# Reading a nanobody's interface with RsfS

On the ribosomal silencing factor RsfS from Chromatiales, this nanobody covers several strands, a neighboring helical stretch, a loop and the C-terminal tail.

Target sequence: MPAEEILEHVVTALENLKAVDLVKLDVRERCNFTDYMVFASGTSDRHLKAMADEAVKELKKHGMRPMNVEGDDTPQTEWVLVDFIDVIVHLMMPETRALYQLEKLWSAPAADPNA

Starting nanobody: QLQLVESGGGLVQAGGSLRLSCTASGSTLLMGWFRQGPGKEREFVAYIYTPIGITYYADSVKGRFTISRDNAKNTLYLQMNSLKSEDTAVYYCAARYLLDDEIYEVWGKGTRVTVSS

Every structure and outcome here is computed, with no experiment behind it. Numbering is sequential along each chain, rather than by antibody convention. Each design is built from and compared with the template, the best design so far.

## The strands and adjoining loop

Binder Tyr56 rests against target Phe33 and Ile88. If Y56F is made, does binding suffer?

No, predicted binding improves greatly, and this design becomes the template. Phe56 keeps both partners, while binder Val106 gains contact with target Pro113. This hydrophobic patch probably prefers a ring without a hydroxyl, which is costly to bury.

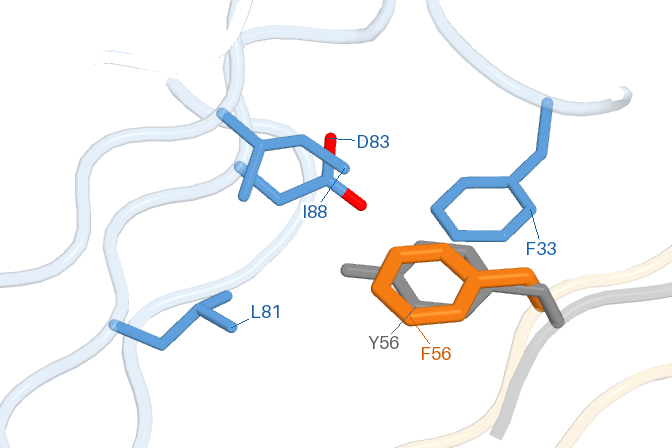
Y56F, with the old side chain gray, the new one orange, and target Phe33, Leu81, Asp83 and Ile88 blue. Here and below, any dashes link polar atoms that lie close in one sampled model; the text counts only contacts that most of the models share.

Binder Tyr49 touches target Trp79 and Leu81 and hydrogen-bonds to His90 and Trp106; binder Ile52 also touches Trp79. Does Y49S+I52V impair binding?

Yes, modelled binding is impaired. Both new residues touch target Trp79 and Tyr100, and Val52 adds Glu78 and a backbone hydrogen bond to Tyr100. These gains may not repay the lost ring, though neither substitution is isolated.

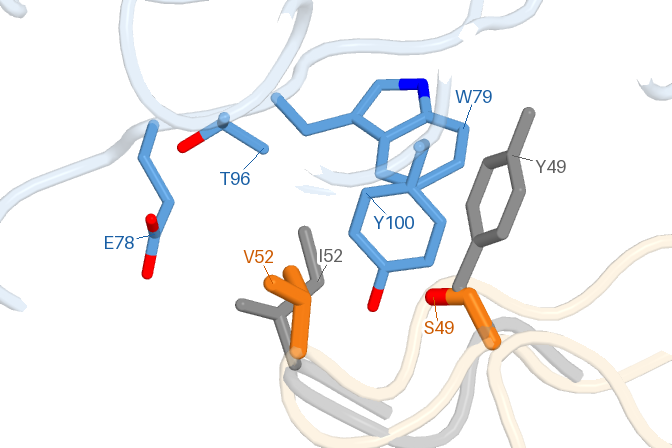
Y49S+I52V near target Glu78, Trp79 and Tyr100, with the old binder overlaid on the new pose.

Binder Tyr47 leans on target Phe33. Is the Y47E design a better binder than the template?

Yes, it is predicted to be far better, and it becomes the template. Glu47 retains Phe33 and adds a hydrogen bond to target Asn32, suggesting that a carboxylate suits the loop's polar edge.

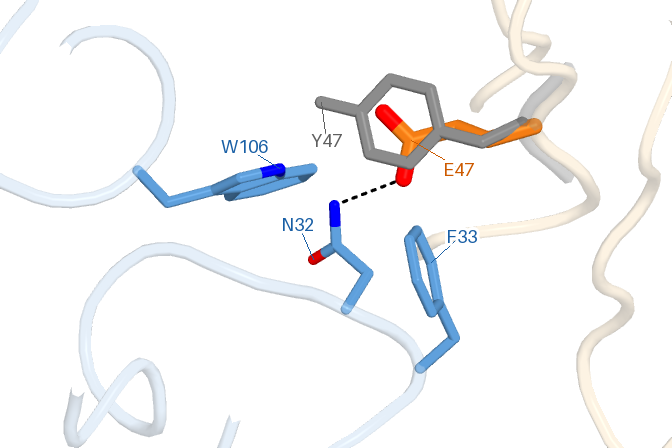
Y47E beside target Asn32, Phe33 and Trp106.

## The helical stretch and neighboring strands

Binder Asp101 hydrogen-bonds to target Gln101 and, through its backbone, to Lys104. Does D101N leave binding increased, decreased or unchanged?

Essentially unchanged in the prediction, so the template stays. Asn101 makes the same bonds, which suggests the negative charge is dispensable.

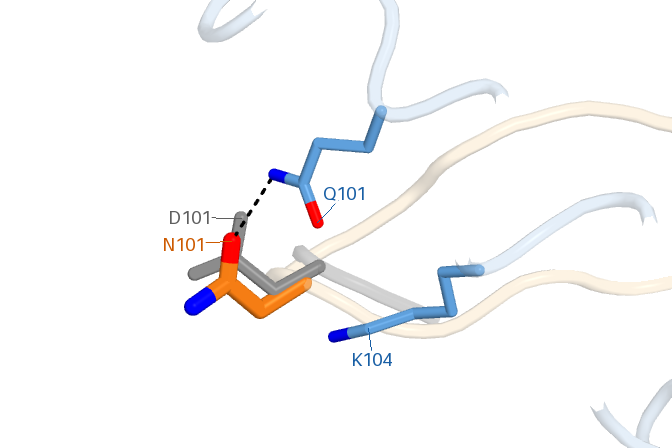
D101N beside target Gln101 and Lys104.

Binder Tyr49 hydrogen-bonds to target His90 and Trp106. Is Y49F harmful or helpful to the complex?

Harmful, as modelled. Phe49 touches target Phe33, Leu81, His90 and Trp106, but loses Trp79 and the hydrogen bonds. Here the hydroxyl seems useful because it has polar partners.

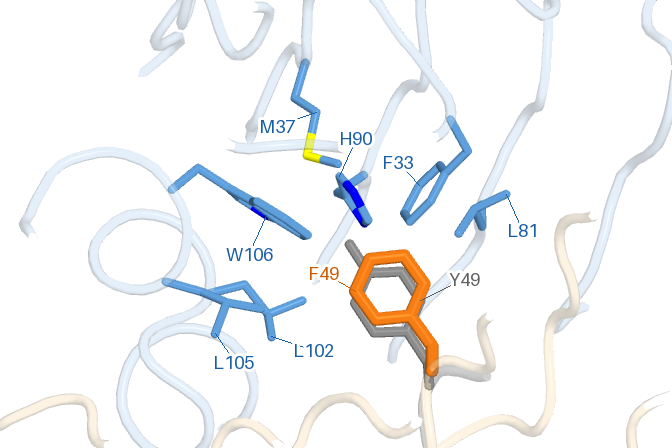
Y49F among target Phe33, Leu81, His90 and Trp106.

Binder Leu29 lies against target Tyr100. Can L29N be made without losing binding?

No, binding is expected to drop. Asn29 touches target Leu105 instead, and binder Tyr49 loses target Trp79 and Leu81. A polar amide probably serves this hydrophobic surface less well than leucine.

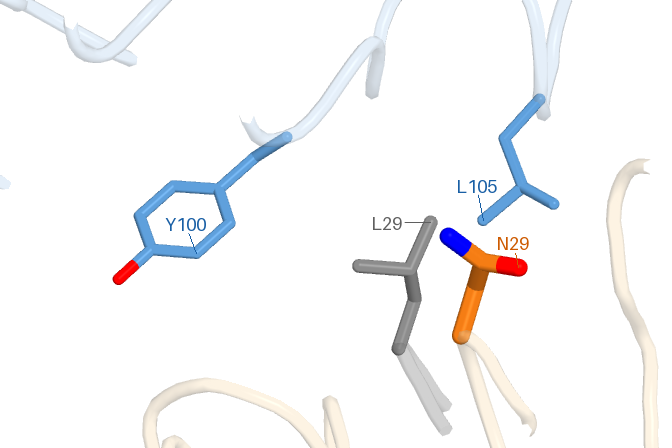
L29N near target Tyr100 and Leu105.

Binder Tyr49 bonds to target His90 and Trp106, while binder Ile54 touches target Glu70 and Leu81. If Y49F+I54V is made, does binding suffer?

No, predicted binding holds steady, and the template is retained. Phe49 again lacks the hydrogen bonds, and Val54 keeps isoleucine's partners. Valine apparently offsets the cost of Y49F, but the contacts do not show how.

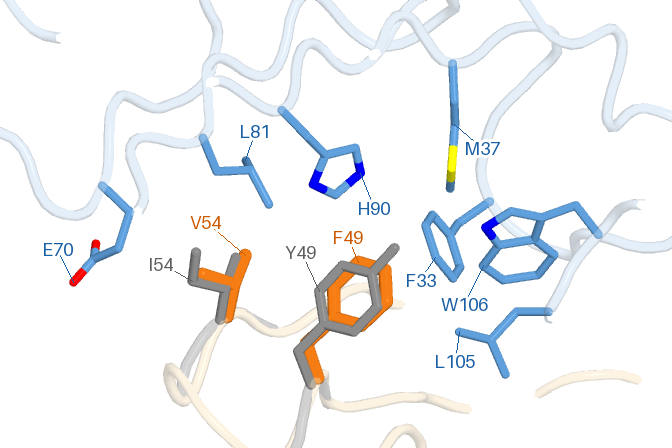
Y49F+I54V with target Phe33, Glu70, Leu81, His90 and Trp106.

## The hydrophobic center

Binder Phe56 sits against target Phe33 and Ile88. Does F56V impair binding?

Yes, computed binding is severely impaired. Val56 reaches only Phe33, and binder Tyr49 loses its contact with target Leu81 and its bond to His90. Valine is hydrophobic but probably too short to span the patch.

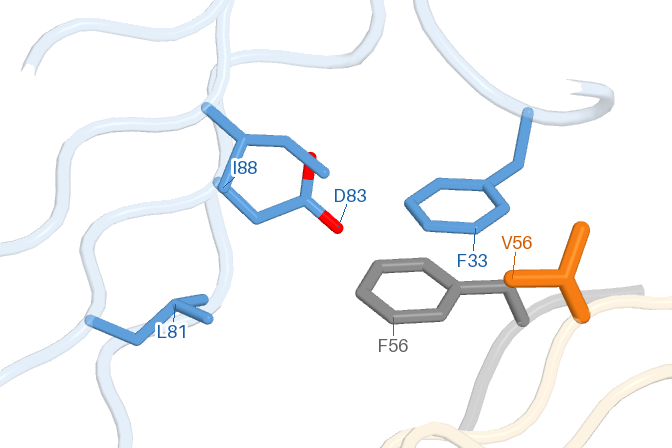
F56V beside target Phe33, Leu81, Asp83 and Ile88.

Binder Tyr49 fits among target Trp79, Leu81, His90 and Trp106. Does the Y49V design bind better than the template?

No, it is predicted to be a far poorer binder. Val49 trades all those partners for target Leu102. A small branched side chain seems unable to bridge strands and helix as a ring does.

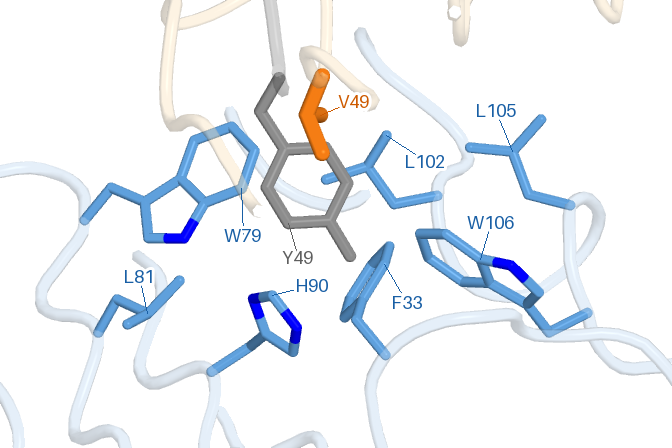
Y49V amid target Trp79, Leu81, His90, Leu102 and Trp106.

## The helical edge and tail

Binder Arg96 touches target Leu105 and hydrogen-bonds to the backbone of Arg30; binder Glu105 only grazes the target's tail. Does R96K+E105L increase binding, decrease it or leave it unchanged?

Modelled binding is about unchanged, and neither substitution is kept. Lys96 holds target Leu105 but loses the Arg30 bond, while binder Leu105 forms a backbone-to-backbone hydrogen bond with target Ala111. Gain and loss may cancel.

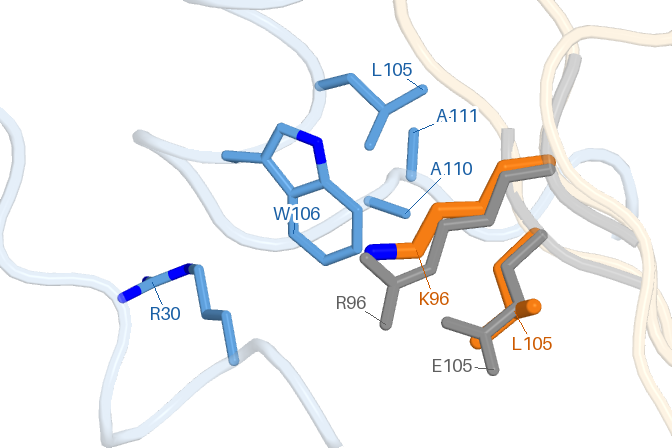
R96K+E105L near target Arg30, Leu105, Ala110 and Ala111.

Binder Arg96 engages target Arg30 and Leu105, and binder Asp101 bonds to target Gln101 and Lys104. Does R96S+D101T harm or help the complex?

It does great harm in the prediction. Both new residues merely brush the target, and binder Glu47 and Tyr49 lose their bonds to target Asn32 and His90, respectively. Lost reach is a plausible cause, though the blame cannot be divided.

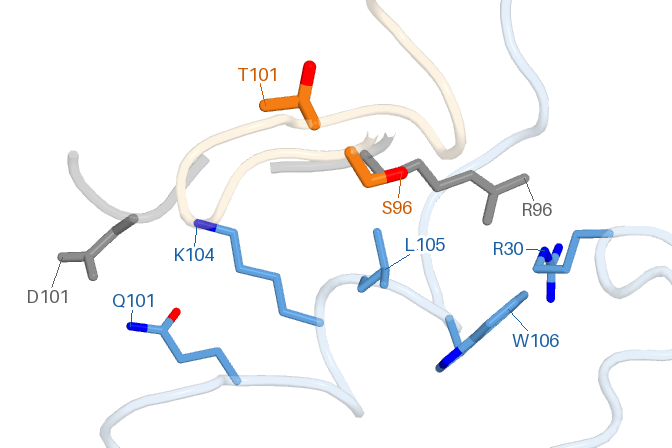
R96S+D101T with target Arg30, Gln101, Lys104 and Leu105.

## Across the strands and their rim

Binder Phe56 covers target Phe33 and Ile88. Can F56N be introduced without sacrificing binding?

No, binding is expected to fall sharply. Asn56 scarcely reaches either residue, and binder Glu47 loses its bond to target Asn32. A small polar group presumably leaves the hydrophobic patch poorly covered.

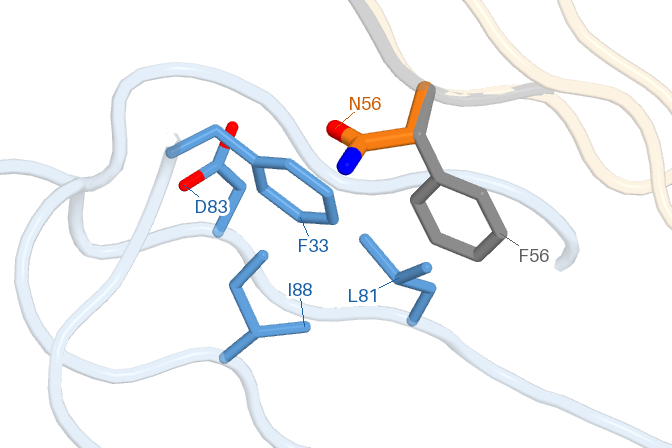
F56N near target Phe33, Asp83 and Ile88, with the old binder overlaid on the new pose.

Binder Tyr49 contacts target Trp79, Leu81, His90 and Trp106, and binder Phe56 contacts target Phe33 and Ile88. If Y49V+F56Y is made, does binding suffer?

Yes, predicted binding suffers badly. Val49 only skims target Leu102, while Tyr56 keeps phenylalanine's partners. Each new residue is unfavorable in an earlier single comparison, so both probably contribute.

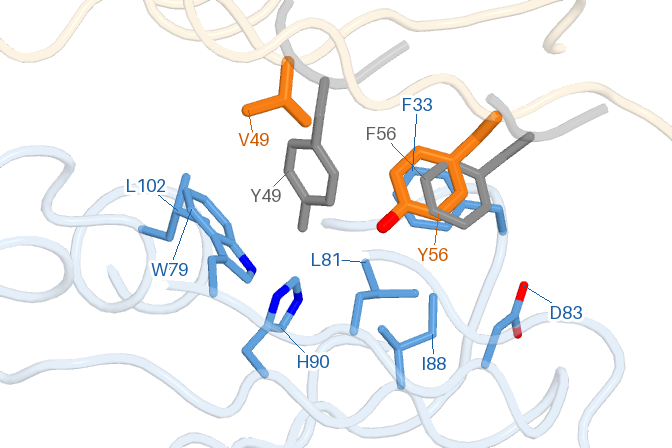
Y49V+F56Y among target Phe33, Trp79, Ile88, His90 and Leu102.

Binder Phe56 meets target Phe33 and Ile88, while binder Asp101 bonds to target Gln101 and Lys104. Does F56N+D101Q weaken binding?

Yes, modelled binding is much weaker. Asn56 retains only Phe33, and the binder's new Gln101 loses aspartate's hydrogen bonds. F56N alone is damaging enough to account for this, so the cost of D101Q is uncertain.

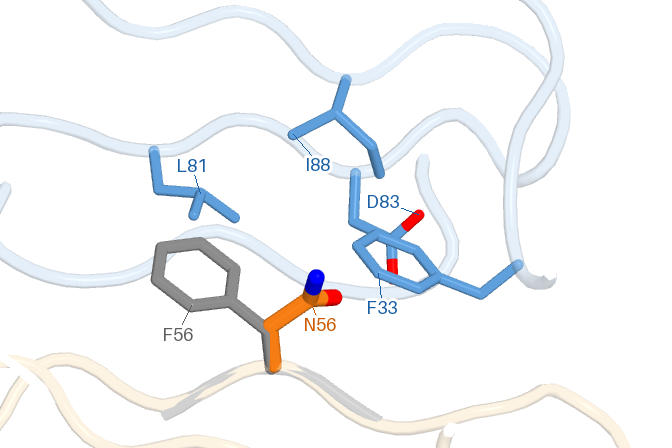
F56N beside target Phe33, Leu81 and Ile88, with the old binder overlaid on the new pose.

Binder Phe56 again starts against target Phe33 and Ile88, and binder Asp101 against target Gln101 and Lys104. Is the F56Y+D101L design a better binder than the template?

No, it is computed to be far poorer. Tyr56 keeps the same partners; Leu101 keeps the backbone bond to Lys104 but loses the bond to Gln101. The restored hydroxyl probably explains much of the decline, and leucine may add to it.

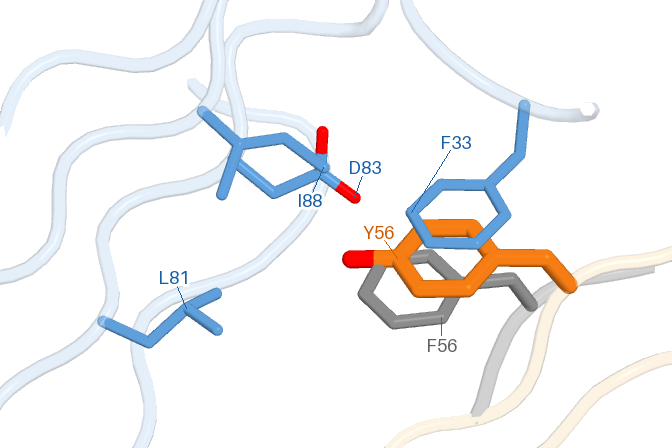
F56Y beside target Phe33, Leu81, Asp83 and Ile88.

Binder Ile54 touches target Glu70 and Leu81, and binder Asp101 bonds to target Gln101 and Lys104. Does I54K+D101N leave binding increased, decreased or unchanged?

Increased, by prediction, and this design becomes the template. Lys54 still touches Leu81, hydrogen-bonds to target Asn68 and forms a salt bridge with target Asp83. Asn101 preserves aspartate's bonds. Because D101N alone is neutral, the gain probably comes from lysine, whose hydrocarbon stem and charged tip suit this mixed surface.

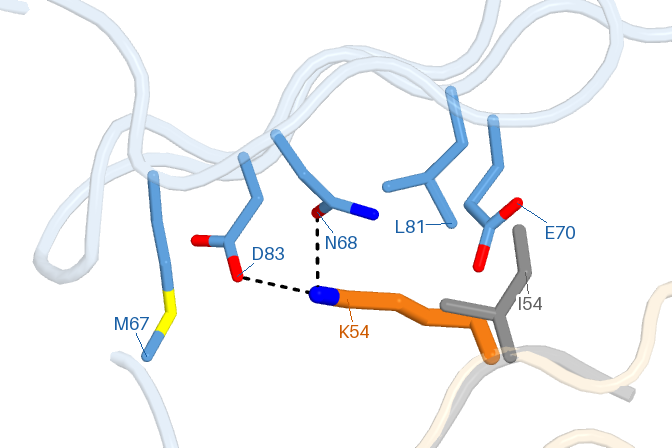
I54K among target Asn68, Glu70, Leu81 and Asp83.

## The whole interface

The best design carries Y47E+I54K+Y56F+D101N. Its interface is modelled with confidence, and it is predicted to bind far better than the starting nanobody.

Final sequence: QLQLVESGGGLVQAGGSLRLSCTASGSTLLMGWFRQGPGKEREFVAEIYTPIGKTFYADSVKGRFTISRDNAKNTLYLQMNSLKSEDTAVYYCAARYLLDNEIYEVWGKGTRVTVSS

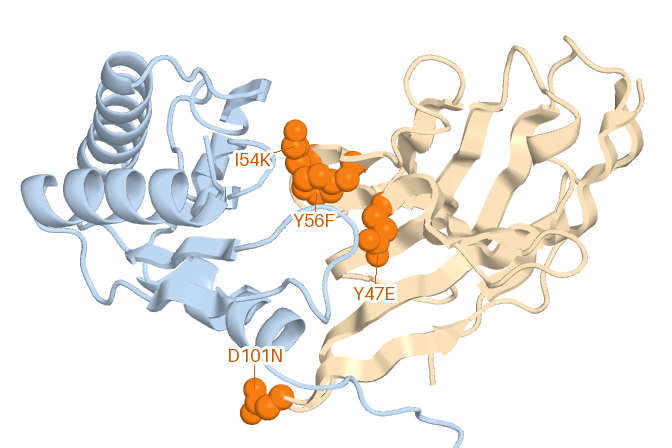
The final complex, with the target pale blue, the binder pale orange and the substituted side chains as orange spheres.

The predictions favor aromatic rings at binder positions 49 and 56. Tyrosine suits 49, where its hydroxyl can pair with target His90 and Trp106; phenylalanine keeps pace only alongside I54V. Phenylalanine suits 56, against target Phe33 and Ile88.

Around this center, they favor binder Glu47 facing target Asn32, binder Lys54 facing target Asp83, and hydrophobic binder Leu29 against target Tyr100. Binder position 101 accepts aspartate or asparagine, and position 96 appears to suit a long, positively charged side chain.

They disfavor small side chains at binder positions 49 and 56, a hydroxyl or amide at 56, asparagine at 29, and the combination R96S+D101T.